A nanobody against ferredoxin, change by change

The target was ferredoxin: MAYVITERCASTKDASCTRVCPVECIHPTPDEPGYATAEQLYIDPDECIDCDACMEACPVDAIYPERRLPAEFADAAQRNAKYYA

The starting nanobody, numbered sequentially along the chain, was: EVQLVESGGGVVQPGGSLRLSCAASGFTSRRYWSYWYRQAAGIERELIATISSRGRTHYVDSVKGRFTISRDNSENTMYLQMNSLRAEDTGLYYCARVERLYGGGYGVGRYWGQGTLVTVSS

In silico complex, binder last:
């Protein structure tokens, strides 16, 4: 079960999550094309190892494990997956 | 300045054990994430174990049940206990640390050690 970045990320796009991720599965990073225009950052659900580091690092609490995703962010898991589709 | 130094690598027979250490100096943050990676010749460096800022651990399947990551905050040292070693565990083992950076915004820094060599051969 992967972690999911919700639209709460959009206000900040802090990118601490990209730097703590041990498998670098969170994009776009500040160094990548499209960072400035992306609405939020996205976790690749196929690469995520469920290690909890990204959730711990996020300053705005935008990241949840999919099984505990609040109802207000119901579409977030699909949004993250579609970014990599 | 900040520094990570790995030690404890060496030559061991299959089925043997080694304990790696990653000594940290110069770091001031109490909120950090620690990782072990390894790199065999000719392949990309791979993650093998994590320990989160809250102490939660995670292992990749190839080492699960054989390797244990731990941390002693009073000694500023992270460890990797490696048991039941196999030839495919041979490689250069790196520790990495990620911690919060202070400043006008949010951010983290990632730091690496130089690596310690583990050779598993008969």
């Amino acid at each position: 079960m992967a972690y999911v970045i919700t639209e709460r990320c959009a206000s900040t796009k802090d990118a601490s999550c990209t730097r703590v991720c041990p498998v670098e599965c969170i994009h776009p990073t500040p160094d990548e094309p499209g960072y400035a225009t992306a609405e939020q950052l996205y976790i690749d659900p196929d690469e995520c190892i469920d290690c909890d580091a990204c959730m711990e690092a996020c300053p705005v609490d935008a990241i949840y494990p999919e099984r505990r995703l609040p109802a207000e962010f119901a579409d977030a898991a699909q949004r993250n997956a579609k970014y990599y589709a | 300045e900040v520094q990570l130094v790995e030690s404890g690598g060496g030559v061991v027979q299959p089925g043997g054990s080694l304990r790696l250490s990653c000594a940290a100096s110069g770091f001031t943050s109490r909120r950090y994430w620690s990782y072990w990676y390894r790199q065999a010749a000719g392949i990309e460096r791979e993650l093998i174990a994590t320990i989160s800022s809250r102490g939660r651990t995670h292992y990749v399947d190839s080492v699960k049940g054989r390797f244990t990551i731990s941390r002693d905050n009073s000694e500023n040292t992270m460890y990797l206990q490696m048991n039941s070693l196999r030839a495919e565990d041979t490689g250069l083992y790196y520790c990495a640390r990620v911690e919060r950076l202070y400043g006008g915004g949010y951010g983290v820094g990632r730091y690496w050690g130089q690596g310690t060599l583990v050779t598993v051969s008969s």

All structures and binding outcomes described here were computed rather than measured.

The first variant carried S53Y in CDR2, and the prediction suggested essentially unchanged binding. The binder's Ser53 had hydrogen-bonded to target Glu56 through both backbone and side chain. Tyrosine kept the backbone bond and rested against the glutamate in place of the other, while the binder's Arg31 lost its bond to the Glu56 backbone. The exchange apparently came out even, and the parent kept its serine.

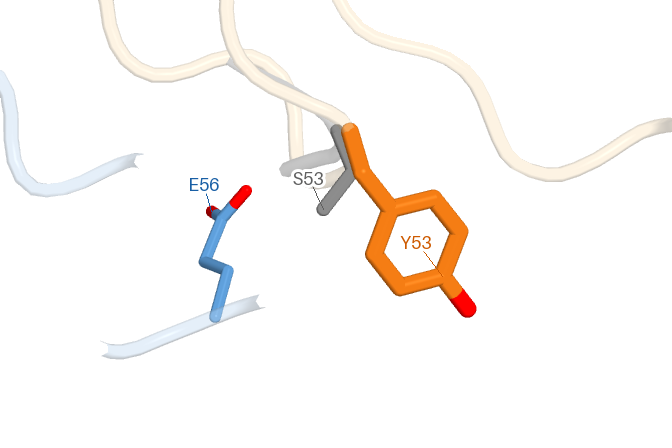
S53Y is shown beside target Glu56, with the old side chain in gray, the new one in orange and the target in blue. Throughout, dashed lines are the polar contacts of just the one model drawn; the text goes by what most predictions agree on, which may be fewer bonds.

R31N, in CDR1, registered a rise in predicted affinity. Arg31 had reached the backbone of target Glu56 with a hydrogen bond, whereas the shorter, neutral asparagine made no lasting contact with the target. The contacts did not explain why giving up that bond helped. This variant became the parent.

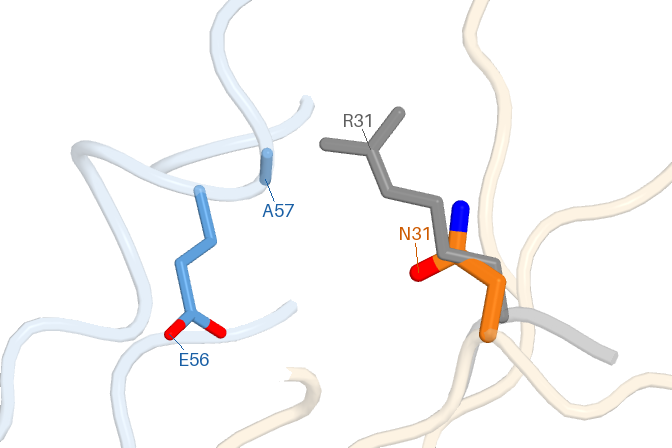
R31N is shown with target Glu56 and Ala57.

With Y35E, also in CDR1, affinity was expected to fall sharply. The parent's Tyr35 lay against target Pro22 and hydrogen-bonded to the backbone of target Val20. With glutamate there, the nanobody could not be placed reliably on the target. A carboxylate probably suited neither role, having no ring to lay on the proline and no hydrogen to offer a backbone carbonyl.

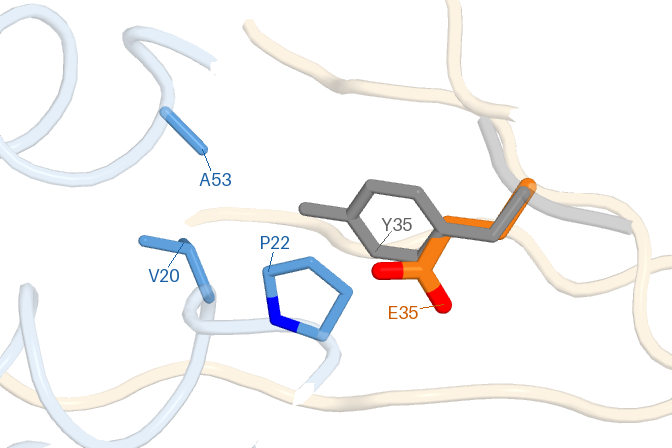
The Y35E variant is laid onto the parent's pose, with target Val20, Pro22 and Ala53.

For Y35Q, the verdict on predicted binding was strongly unfavorable. Again no dependable binding mode replaced the tyrosine's hold on target Val20 and Pro22. Glutamine is neutral and can donate a hydrogen bond, so charge alone was unlikely to explain the previous result. The reach and shape of tyrosine seemed to matter.

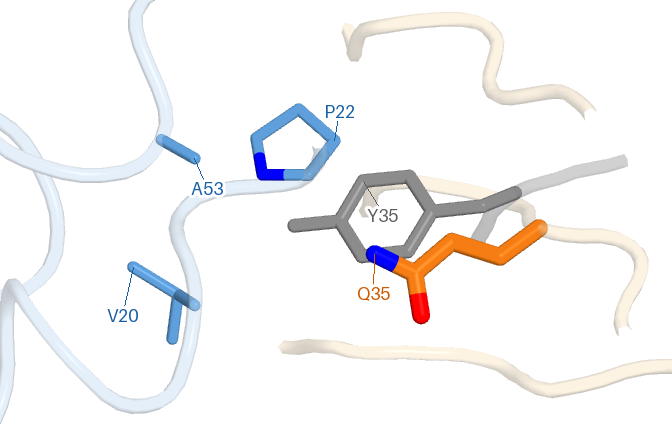
Y35Q is shown with target Val20, Pro22 and Ala53.

Modelling W33Y in CDR1 suggested poorer binding. The binder's Trp33 spread across target Val20 and the helical residues Ala53, Glu56 and Ala57, and hydrogen-bonded to Glu56. The tyrosine variant gave no trustworthy arrangement to inspect, but a single ring plausibly covered this largely nonpolar patch less well than the indole.

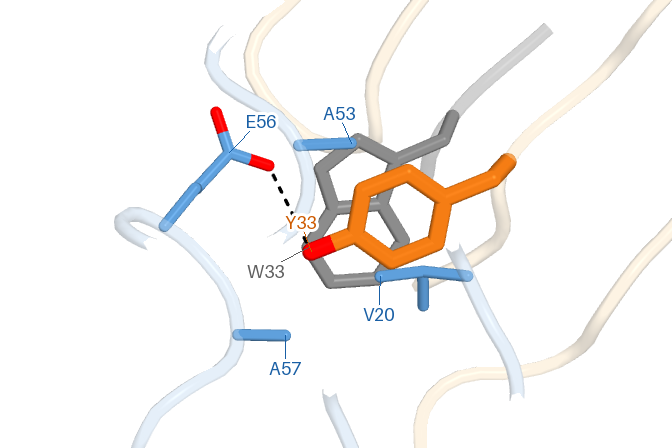
W33Y is shown with target Val20, Ala53, Glu56 and Ala57.

S52H, in CDR2, came back with predicted affinity down. The binder's Ser52 had been one of several groups hydrogen-bonding to target Glu56, and with histidine the complex was too uncertain to assign contacts. Histidine can form hydrogen bonds too, but its ring may not have fitted where the small hydroxyl sat.

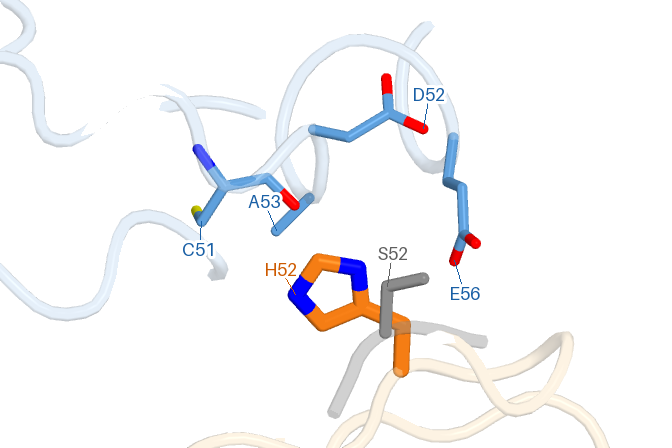
S52H is shown with target Cys51, Asp52, Ala53 and Glu56.

With S52F, the expectation was a large decrease in affinity. This variant also lacked a well-defined placement. Phenylalanine is bulkier still and has no means of replacing the serine's bond to target Glu56, so both changes pointed toward a need for something small and polar. The parent still carried only R31N.

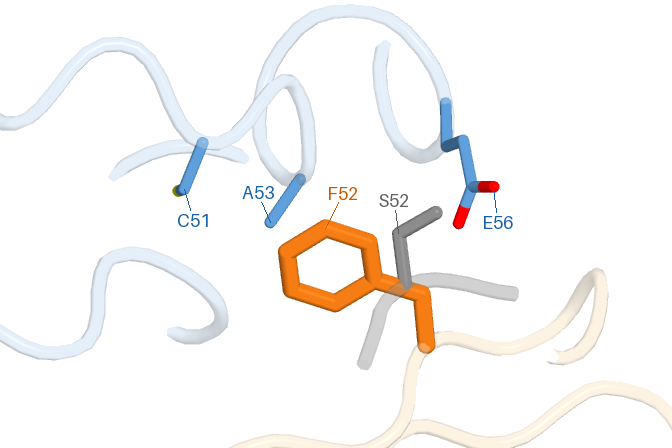
S52F is shown with target Cys51, Ala53 and Glu56.

For G105W, in CDR3, the computed verdict on binding was favorable. Gly105 had made no persistent contact. The tryptophan settled against target Ala15, Arg19, Pro30 and Asp31, hydrogen-bonded to Thr18, and used its backbone to bond to Arg19. The binder's Val108 lost its contact with target Val20, but the newly covered surface, spanning a helix and nearby loops, apparently outweighed that. G105W was carried forward alongside R31N.

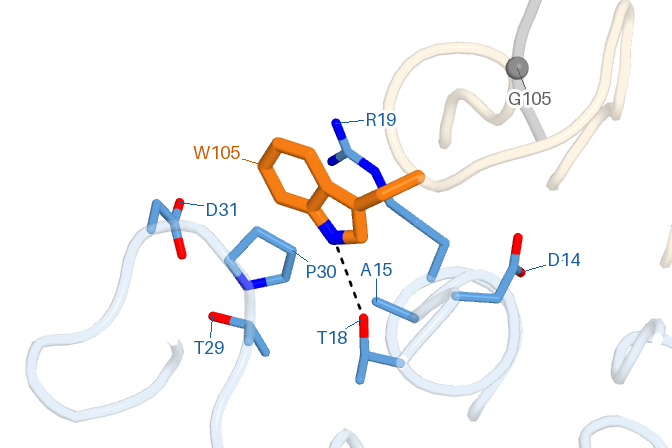
G105W is shown with the old binder laid onto the new pose, among target residues including Ala15, Thr18, Arg19, Pro30 and Asp31.

The prediction for W33M pointed to weaker binding than this new parent's. Methionine still touched target Val20, Ala53 and Glu56, but gave up Ala57 and the hydrogen bond to Glu56. CDR3 adjusted as well: Trp105 left target Ala15 and picked up Ser16, Val20 and Ala57, while Val98 lost target Val20 and Arg100 lost its bond to the target's Ala57 backbone. The indole at position 33 therefore seemed to support its neighbors' contacts as well as making its own.

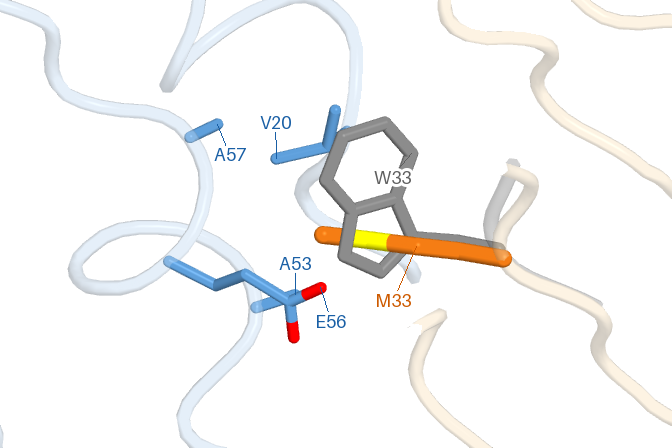
W33M is shown with target Val20, Ala53, Glu56 and Ala57.

R110Q, late in CDR3, registered a steep drop in predicted affinity. Arg110 had hydrogen-bonded to the backbones of target Arg19 and Cys21, and glutamine held on to nothing consistently. The binder's Trp105 also lost its bond to target Thr18 and its packing against Ala15 and Arg19. Arginine's length and multiple donors probably let it bridge backbone carbonyls beyond glutamine's reach, steadying the loop as it did so.

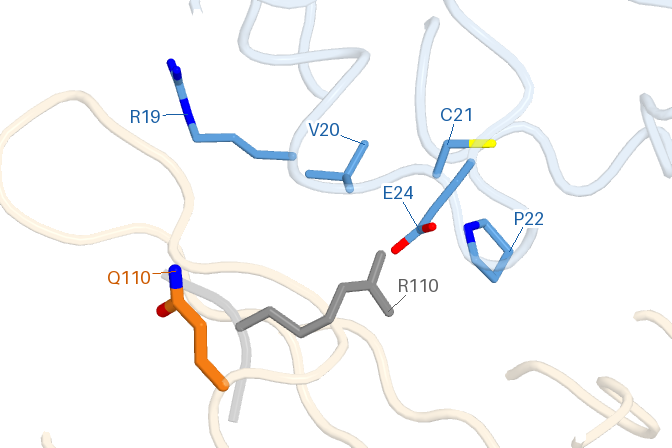
R110Q is shown with target Arg19, Val20, Cys21, Pro22 and Glu24.

With W33I, affinity was predicted to decrease greatly. Isoleucine retained only target Val20 and Ala53 from the tryptophan's footprint. Target Glu56 also lost its contacts with the binder's Ser52 and Arg54, and Arg100 no longer bonded to target Ala57. Trp105 gained target Val20 and Ala57, evidently without making up the difference. A short, branched hydrophobe seemed unable to span the patch or support the network around the glutamate.

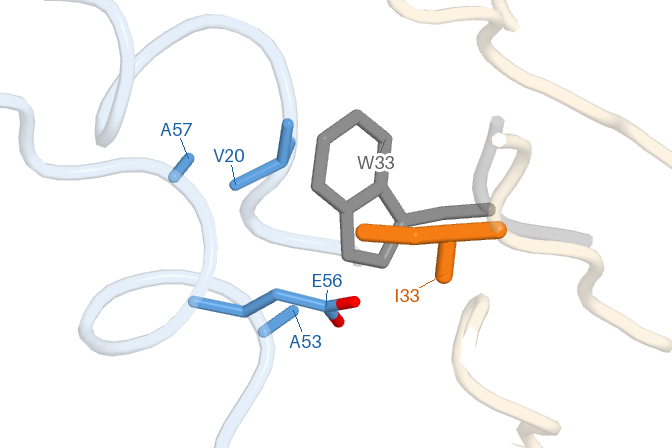
W33I is shown with target Val20, Ala53, Glu56 and Ala57.

Turning to W105E, the modelled effect on binding was unfavorable. Glutamate found no stable partner, so the tryptophan's contacts with target Ala15, Thr18, Arg19, Pro30 and Asp31 all disappeared. The binder's Tyr106 now met target Asp14 and Pro59, and Val108 regained target Val20. Like glycine, glutamate lacked the broad ring that this site appeared to favor, and its charge may have been unwelcome near the target's aspartates.

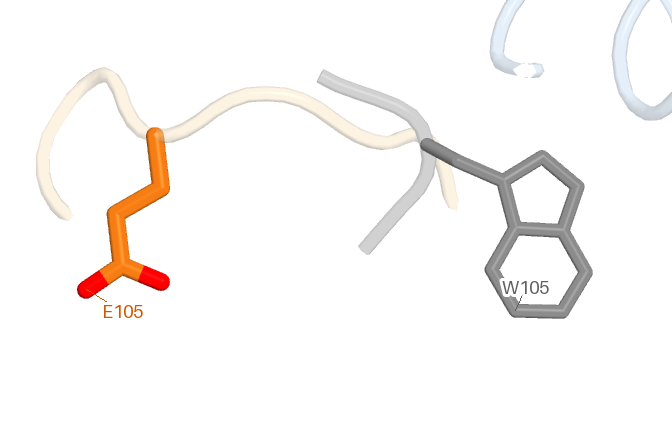
W105E is shown with the old binder laid onto the new pose and no target residue near enough to draw.

Modelling W33Y again, now in the parent containing Trp105, suggested much poorer binding. This time the contacts could be read: tyrosine kept target Val20, Ala53 and Glu56, including the hydrogen bond, but missed Ala57. The binder's Val98, Arg100 and Trp105 lost and gained the same contacts as with methionine. Preserving the bond to the glutamate was thus insufficient, and the common shortcoming of all three replacements was probably the loss of the full indole shape.

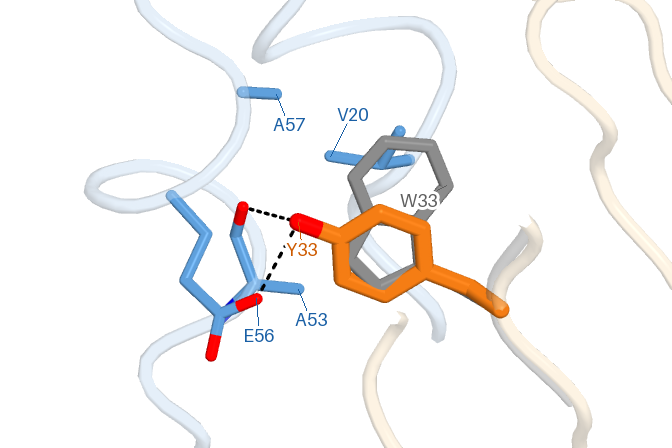
W33Y is shown with target Val20, Ala53, Glu56 and Ala57.

Y35F came back with predicted affinity far down. The change removed only the hydroxyl that bonded to the backbone of target Val20, leaving a ring that could in principle still cover Pro22, yet no reliable complex emerged. Taken with the glutamate and glutamine variants, this suggested that position 35 needed a hydrogen-bonding tip held at the end of an aromatic ring.

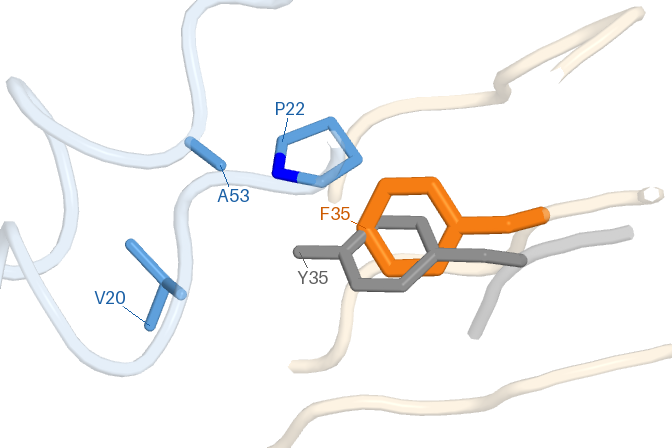
Y35F is shown with target Val20, Pro22 and Ala53.

With H58R, in CDR2, affinity was expected to decrease. His58 had bonded to the backbone of target Ile49 and lain against Ile49 and Cys51. Arginine kept Cys51 but moved its other contacts to target Asp50, bonding to the backbone without forming a salt bridge. The binder's Thr50 gained target Cys51, while Trp105 lost target Thr18 and Asp31. The compact histidine probably matched this loop better, although the losses in CDR3 may have contributed.

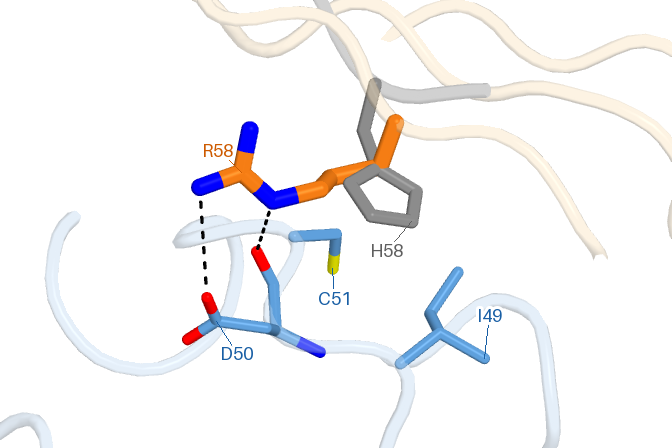
H58R is shown with target Ile49, Asp50 and Cys51.

For V108E, in CDR3, the verdict on predicted binding was unfavorable. Val108 had leaned on target Arg19 and bonded to it through the backbone. Glutamate only grazed that arginine, despite their opposite charges, and the binder's Gly107 took up a backbone bond to it instead. Val98 lost target Val20, and Trp105 traded target Ala15 and Thr18 for Ser16 and Val20. Nonpolar contact seemed more useful here than a complementary charge.

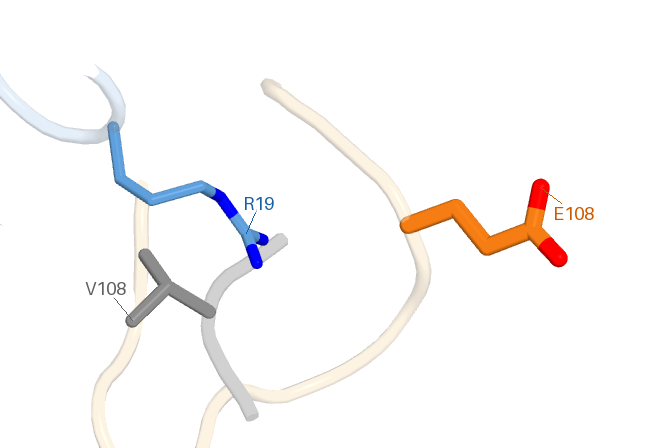
V108E is shown beside target Arg19, with the old binder laid onto the new pose.

The prediction for V108Y suggested better binding. Tyrosine preserved the backbone bond and packing with target Arg19, extended over Ser16 and Val20, and added a hydrogen bond to Ser16. Its ring and hydroxyl plausibly suited this helix, which offered both nonpolar surface and a polar partner. V108Y joined R31N and G105W in the parent.

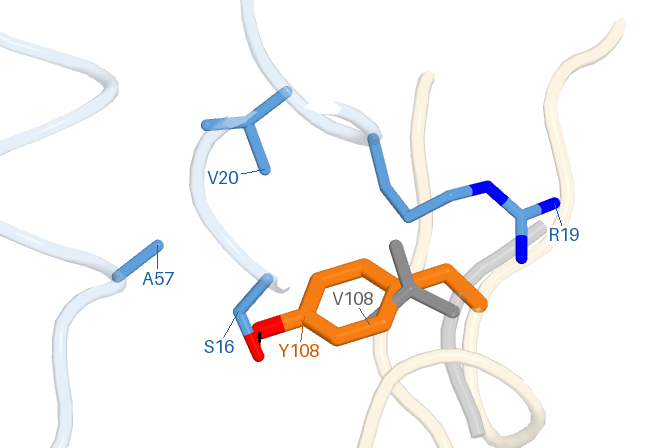
V108Y is shown with target Ser16, Arg19, Val20 and Ala57.

R100G, in CDR3, registered a fall in predicted affinity. Arg100 had bonded to the backbone of target Ala57, whereas glycine made no sustained contact. New backbone bonds formed from the binder's Gly104 to target Asp14 and Ser16, and from Trp105 to target Asp14. However, Trp105 lost its bond to target Thr18, and Tyr108 its bond to target Ser16. Removing the arginine probably freed the loop to adopt a less favorable arrangement, and the change was not kept.

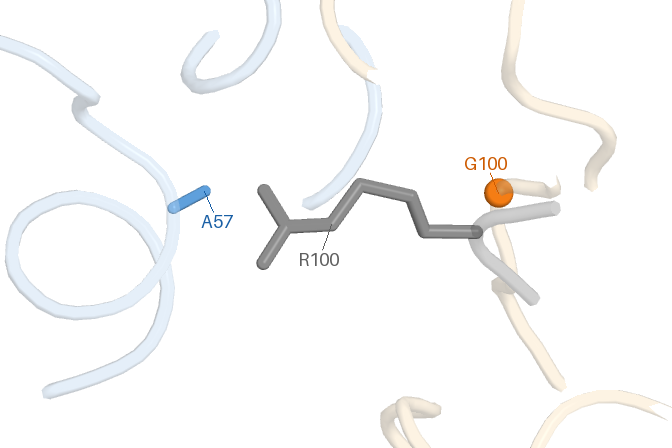
R100G is shown with target Ala57.

The best design overall combined R31N, G105W and V108Y. It ranked far above the start in predicted binding, with moderate confidence in its modelled interface.

Its sequence was: EVQLVESGGGVVQPGGSLRLSCAASGFTSRNYWSYWYRQAAGIERELIATISSRGRTHYVDSVKGRFTISRDNSENTMYLQMNSLRAEDTGLYYCARVERLYGGWYGYGRYWGQGTLVTVSS

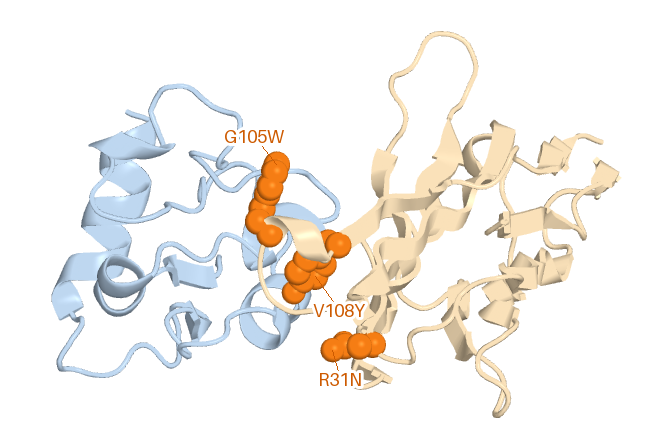
The whole final complex is shown with the target in pale blue, the binder in pale orange and the side chains that differ from the start as orange spheres.

Taken together, the predictions favored a binder that met ferredoxin with aromatic side chains also able to hydrogen-bond. In CDR1, that meant Trp33 across target Val20, Ala53 and Ala57 with a bond to Glu56, and Tyr35 on target Pro22 with a bond to the Val20 backbone. In CDR3, it meant Trp105 and Tyr108 along the target's Ala15 to Val20 stretch. Around these, the predictions preferred a small, polar Ser52 facing target Glu56, a compact His58 against target Ile49 and Cys51, and long arginines at 100 and 110 reaching the target backbone. Binder position 31 did better with asparagine than arginine for no evident reason, and position 53 tolerated tyrosine. The framework contacts around target Pro22 and the salt bridge from binder Arg56 to target Asp52 persisted but were never tested. The predictions argued against shrinking Trp33, removing the hydroxyl or ring of Tyr35, crowding position 52, putting arginine at 58, shortening Arg100 or Arg110, and placing glutamate at 35, 105 or 108.